User: How can a binder grip a helical surface where hydrophobic side chains lie among many charged ones? My target is a bacterial four helix bundle protein, and my design is a 71-residue minibinder.

Target: MKFTDLVVWQKSHKLFLDIVEDVEGFPRKRAADIIATQILRSSGSISANIAEGNGRHKGKEYEHYLIVARGSLTETENWLIKCKDLGYINKTIYEERNKIIDEILRMLNSLIGKIRRNKLS

Starting binder: LPRLRRGSGTPEGRARRAFLRRILKKVYRLESSELRRILSAPDAGSPRGRREAAAIRAHLAVLASLIDELA

Modelled complex:
């Protein structure tokens, strides 16, 4: 199965592209440039690690990639809170992004849990 | 990525593309620098080093595609 067929990858990739659009609306100042750089870095890392993990069959390597993807997802959430609090995105956009983040998180936790259960059996 | 192409012909659209392109290039440089650091480390050949490099290369490929699309 190619990684482009994975729903968790599809949602993560779309989240990244949505954040690119969010950044388009940021004020043109240094603080916003720094945050834009960081959030694009962390959000792109989510789908990158999912894609690389999918190229590995089940087991320890796949789990390692998914754990890194989950960490990057949490970092992206942290940056989005800052964007909301600084007014770079409005509350409605923040809530939409956060809903997708929660969906991805649940999918990642489910996959990691399956891998860990298979290792124990 | 049709959404990124909308409004591309207007002065405002060109300015938005130039801004996004500048930011994406900055991300690309940071990720490229991190990749070089990982590949130069004594443990570059370890499972962790190889995983980190592979993920960064995947991210760089997406960034490069977007930078070209916004040109």
């Amino acid at each position: 199965m190619k990684f482009t067929d994975l729903v968790v990858w599809q949602k993560s990739h779309k989240l990244f592209l949505d954040i690119v659009e969010d950044v388009e609306g940021f004020p043109r100042k240094r603080a916003a440039d720094i945050i834009a750089t960081q959030i694009l870095r962390s959000s792109g890392s989510i789908s990158a690690n999912i894609a690389e993990g999918n190229g590995r069959h089940k087991g320890k390597e796949y789990e390692h990639y998914l754990i890194v993807a989950r960490g990057s997802l949490t970092e992206t959430e942290n940056w989005l809170i800052k964007c909301k609090d600084l007014g770079y995105i409005n509350k409605t956009i923040y809530e939409e992004r956060n809903k997708i983040i929660d969906e991805i998180l649940r999918m990642l936790n489910s996959l990691i849990g399956k891998i860990r259960r298979n290792k124990l059996s | 990525l049709p959404r990124l192409r909308r409004g591309s012909g207007t002065p405002e659209g060109r300015a938005r593309r130039a801004f996004l392109r500048r930011i994406l290039k900055k991300v690309y440089r940071l990720e490229s620098s991190e990749l070089r650091r990982i590949l130069s480390a004594p443990d570059a050949g370890s499972p962790r080093g190889r995983r980190e490099a592979a993920a960064i290369r995947a991210h760089l490929a997406v960034l490069a595609s977007l930078i070209d699309e916004l040109a």

Model: It has to cover the greasy patches while leaving nearby charges with partners or access to water. All structures and binding outcomes here are computed, not measured. Each round makes swaps in the reference, the best binder so far, beginning with yours.

User: Classify V27A+H59D: does it enhance affinity, reduce it or leave it alone?

Model: It greatly reduces predicted affinity. In binder helix 1, V27 rests against target T37, L40 and R41; alanine reaches only R41. In helix 2, H59 lies against target R41 and G44, whereas aspartate hydrogen-bonds to S45 and N49. Lost packing may outweigh those bonds, but neither swap is isolated.

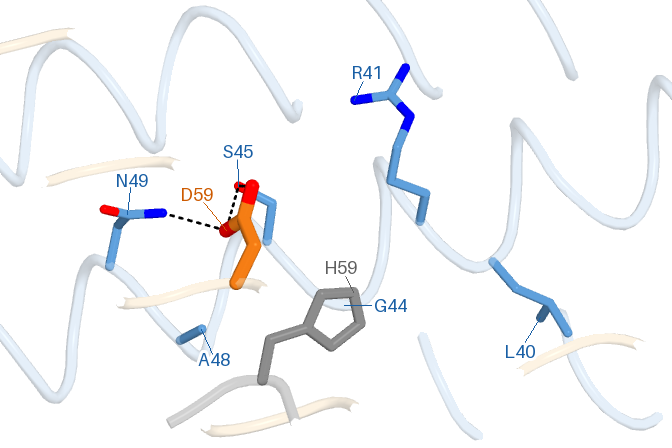
H59D near target R41, G44, S45 and N49, with the old side chain gray, the new one orange and target residues blue. In every panel, a dashed line is a polar contact in that particular model; a bond that most other predictions lack is treated as absent in the text.

User: How does binding shift, if at all, with P2F?

Model: Predicted binding hardly shifts. Neither proline nor phenylalanine at this loop position keeps hold of the target, so the reference stays.

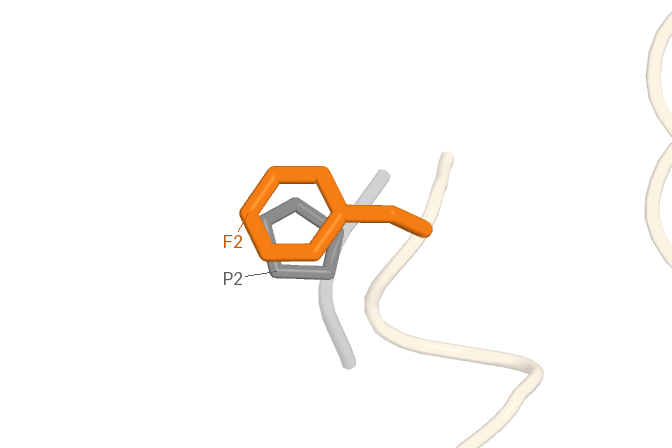
P2F, with no target residue close enough to draw.

User: In which direction does F19L push binding?

Model: Downward, in the model. F19, in binder helix 1, touches target V23 and R28. Leucine keeps only R28, and binder I23 loses target D33. A branched aliphatic group may suit this partly charged patch less than a flat ring.

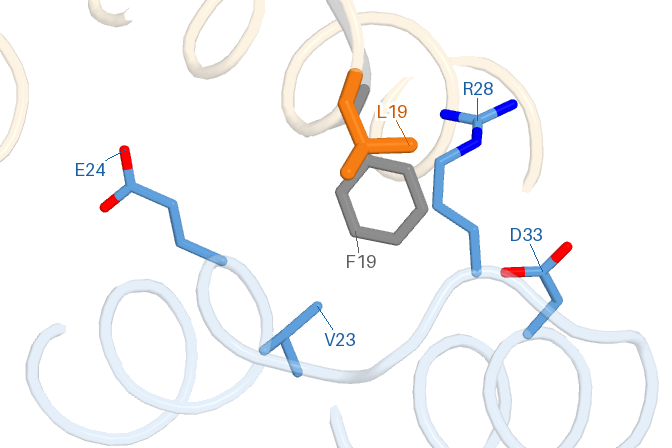
F19L near target V23, E24, R28 and D33.

User: Is A55M expected to enhance or reduce affinity?

Model: It is expected to reduce it. A55, in binder helix 2, grazes target A48, N49 and E52. Methionine presses against A48 and N49, but binder A58 loses target A48. Although salt bridges form elsewhere, the bulk may disturb how the helix sits.

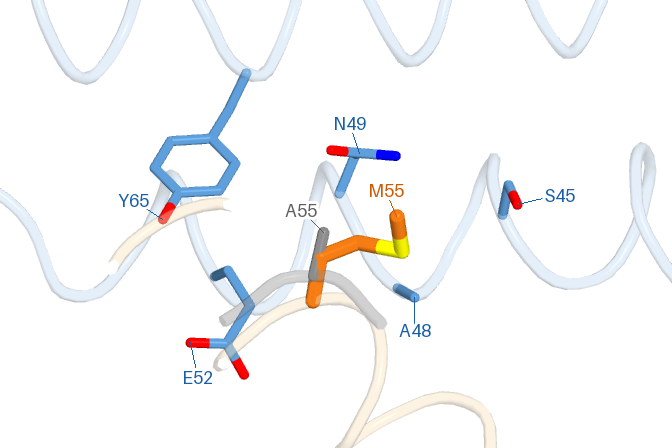
A55M near target A48, N49 and E52.

User: How would you classify F19L+K26E?

Model: As strongly affinity-reducing, by prediction. In the reference's helix 1, F19 meets target V23 and R28, and K26 meets target T37. The variant cannot be placed reliably, so its contacts are unknown. It fares worse than F19L alone, suggesting that the charge reversal adds harm.

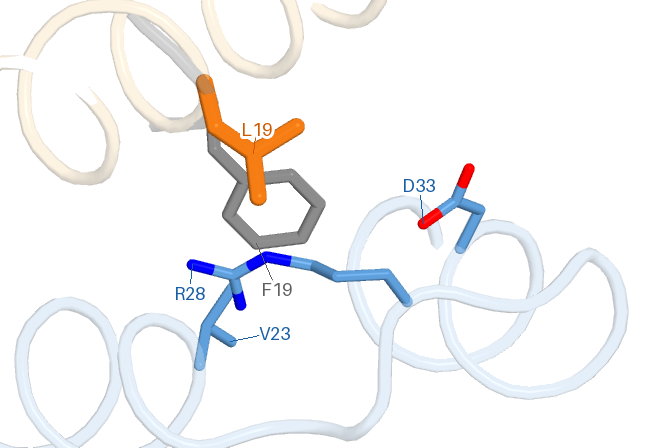
F19L, laid onto the earlier design's pose, near target V23, R28 and D33.

User: Does binding shift with R3K+V27I?

Model: Modelled binding shifts sharply downward. The binder's loop residue R3 normally forms a salt bridge with target E21, while V27 sits against target T37, L40 and R41. Both swaps are chemically conservative, yet no dependable pose emerges, and the blame cannot be divided.

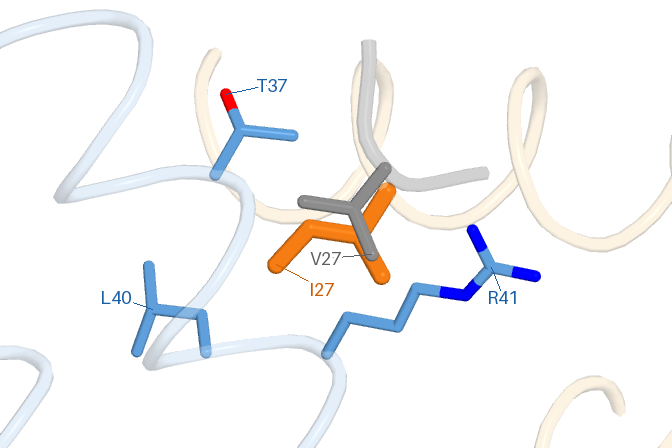
V27I near target T37, L40 and R41.

User: Which way does A54T push binding?

Model: Downward, as computed. Both alanine and threonine at this helix 2 position touch target E52, but binder A58 loses target A48. Threonine's branching may fit poorly in a closely seated helix.

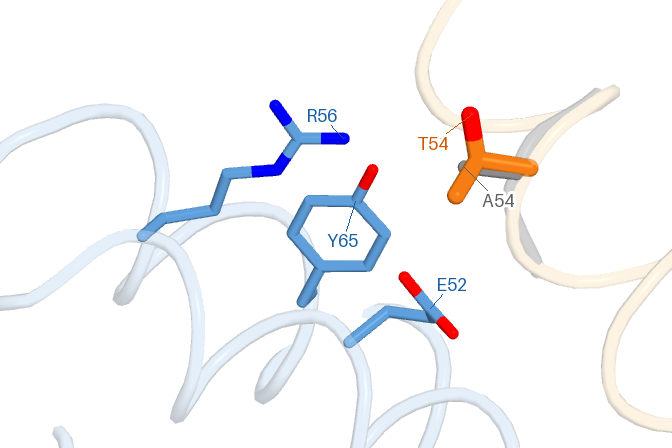
A54T near target E52, R56 and Y65.

User: Should A55L raise or lower affinity?

Model: It is expected to lower it greatly. Leucine leans on target A48 and E52, which alanine only brushes. Binder R51 trades target E61 and H64 for E52, and binder F19 loses target V23. As with methionine, a larger residue here seems to unsettle the fit.

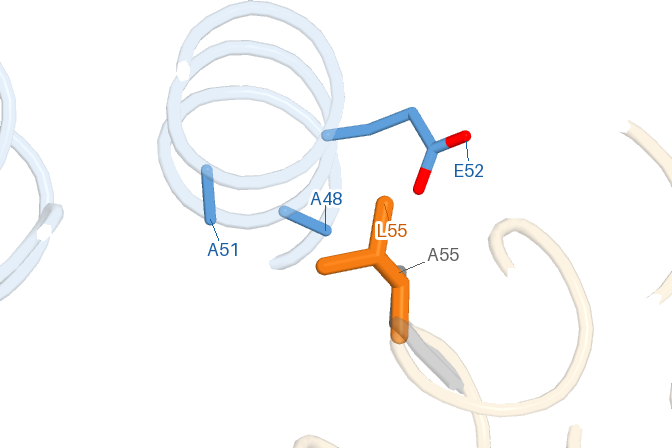
A55L, with the old binder laid onto the new pose, near target A48, A51 and E52.

User: Is F19H enhancing, reducing or neutral?

Model: Enhancing, in the prediction, and it becomes the reference. Histidine gives up target V23, stays against R28 and hydrogen-bonds to D33. Binder E12 gains a salt bridge to target R28, while binder R22 loses its bridge to D33 and binder R16 loosens from target E24. Leucine also loses V23, so histidine's advantage plausibly lies in offering both a ring and a polar bond.

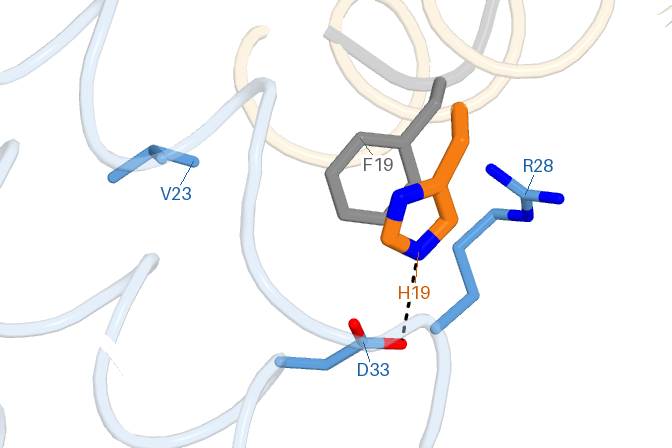
F19H near target V23, R28 and D33.

User: What shift, if any, comes with R5S?

Model: Essentially none is predicted. The loop arginine only skims target E24, and serine makes no lasting contact, so little is lost. The F19H design remains the reference.

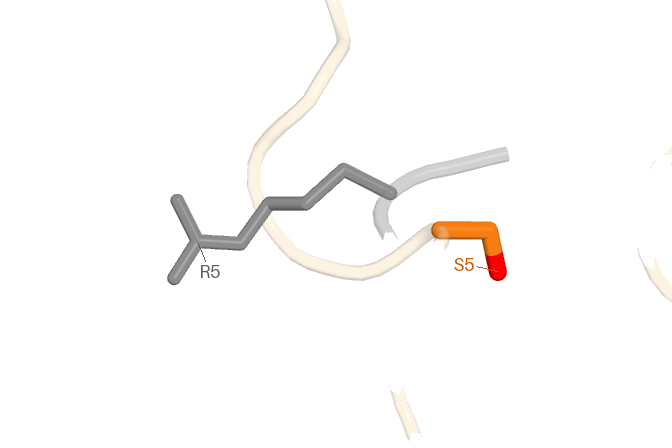
R5S, with no target residue near enough to show.

User: Where does R16E+L30I push binding?

Model: Far downward, in the model. In the reference's helix 1, R16 brushes target E24 and R28, and L30 rests on target R41. The variant has no trustworthy pose. Glutamate might repel E24, or isoleucine might fit badly, but the pair cannot settle that.

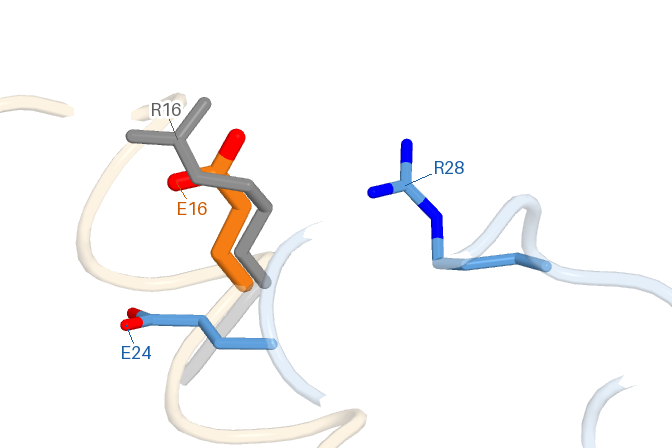
R16E, laid onto the earlier design's pose, near target E24 and R28.

User: With H19 in the binder, is P2F expected to enhance or reduce affinity?

Model: It is expected to do neither. Old and new loop residues again lack a steady target partner, so the added ring has nothing obvious to grip.

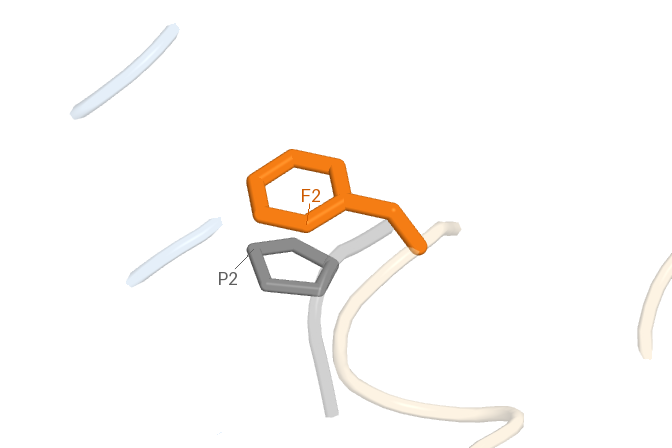
P2F, with no target residue within drawing range.

User: Which category does I23Y fall into?

Model: Strongly affinity-reducing, as computed. I23, in binder helix 1, contacts target D33 and A36, and tyrosine adds V23. However, binder H19 loses its hydrogen bond to D33, binder E12 its bridge to target R28, and binder L30 moves from target R41 to T37. The large ring appears to displace useful interactions.

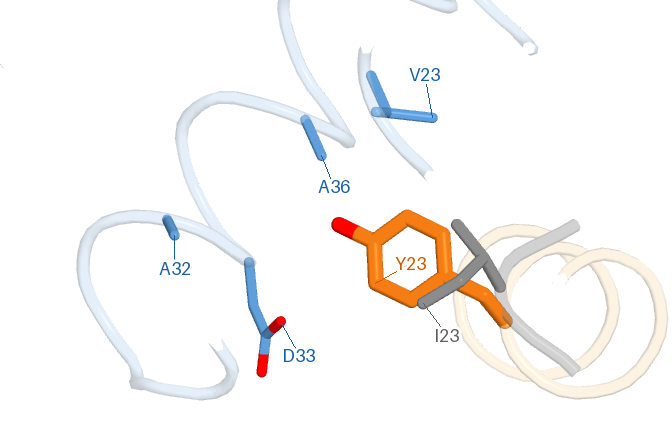
I23Y, with the old binder laid onto the new pose, near target V23, A32, D33 and A36.

User: How does binding shift with R5Q+L24I?

Model: It stays about level in the prediction. Glutamine drops the loop's faint contact with target E24. In helix 1, leucine grazes target L40, and isoleucine grazes V20 and L40. Both positions seem peripheral, and neither swap is kept.

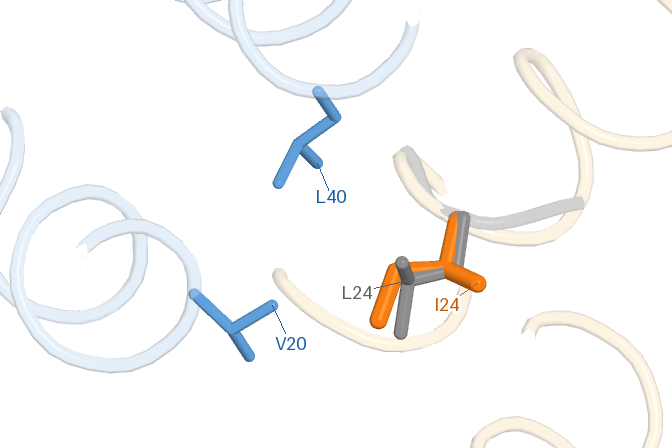
L24I near target V20 and L40.

User: In which direction does L30R+R51T move binding?

Model: Downward, by prediction. Binder L30 lies against target R41, whereas arginine merely brushes Q38, perhaps because like charges repel. In helix 2, R51 contacts target E61, H64 and Y65, with a salt bridge to E61. Threonine keeps only Y65, adding a backbone hydrogen bond. Binder E31 also loses its bridge to target R41. Either swap could be responsible.

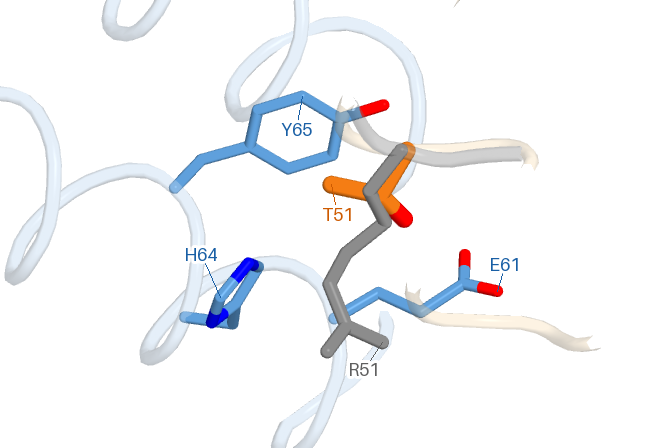
R51T near target E61, H64 and Y65.

User: Would you expect L1S+H59F to enhance or reduce affinity?

Model: It is expected to enhance it, and both swaps join the reference. Serine gives up the loop leucine's contact with target L17. In helix 2, phenylalanine keeps histidine's contacts with target R41 and G44 and also reaches F16. That hydrophobic packing is a plausible cause, though H59F is not tested alone.

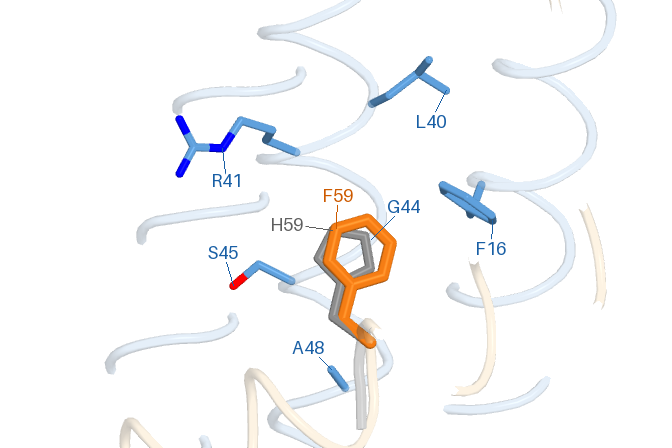
H59F near target F16, L40, R41 and G44.

User: Classify R50P for its effect on affinity.

Model: Reducing, in the model. R50, in binder helix 2, only skims target Y65, and proline has no stable contact. Binder A58 loses target A48, and binder L66 loses target V20. Proline restricts the backbone and lacks an amide hydrogen, so it may alter the helix's seating.

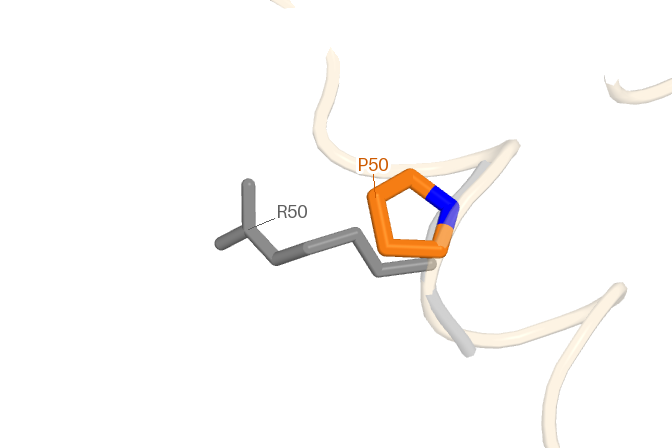
R50P, with no target residue close enough to appear.

User: Does R17K shift binding at all?

Model: Predicted binding scarcely moves, so the reference stands. Arginine and lysine both carry a positive charge and lightly touch target E24 from helix 1. Binder L66 loses target V20 without evident cost.

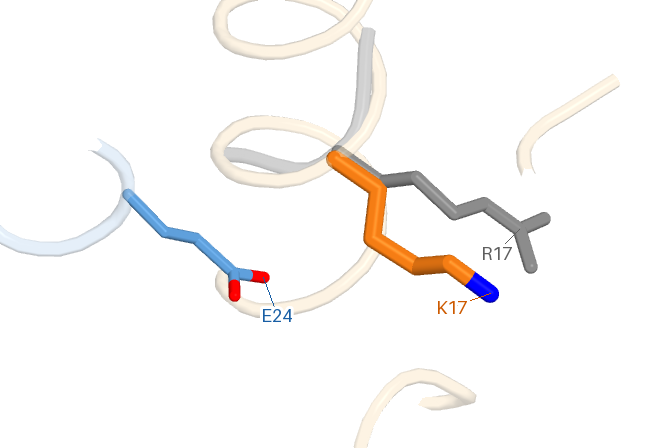
R17K near target E24.

User: Which design is best overall?

Model: The one carrying L1S+F19H+H59F. It is predicted to bind far better than the start, with a confidently modelled interface.

Its sequence: SPRLRRGSGTPEGRARRAHLRRILKKVYRLESSELRRILSAPDAGSPRGRREAAAIRAFLAVLASLIDELA

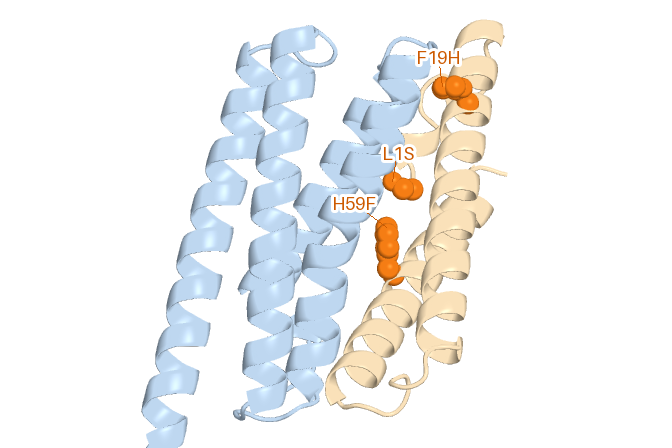
The final complex, with the target pale blue, the binder pale orange and the side chains changed by L1S+F19H+H59F as orange spheres.

User: What does this target want from a binder?

Model: The predictions favor a hydrophobic center with polar partners around it. Binder F59, V62 and L66 gather on target F16, while binder L20, I23, V27 and L30 cover target V20, A36, L40 and R41. At binder position 19, they favor a ring that can lie against target R28 and hydrogen-bond to D33.

Around that center, they favor complementary charges: binder R3 and R6 with target E21, binder E12 with target R28, binder E31 with target R41, and binder R51 with target E61.

They also favor small side chains where helix 2 faces target A48 and E52, with alanine beating every alternative tried at 54 and 55. They argue against tyrosine at 23, leucine at 19 and proline at 50. Acidic residues at 16, 26 and 59, and changes to V27, look risky too, though that evidence comes only from paired swaps.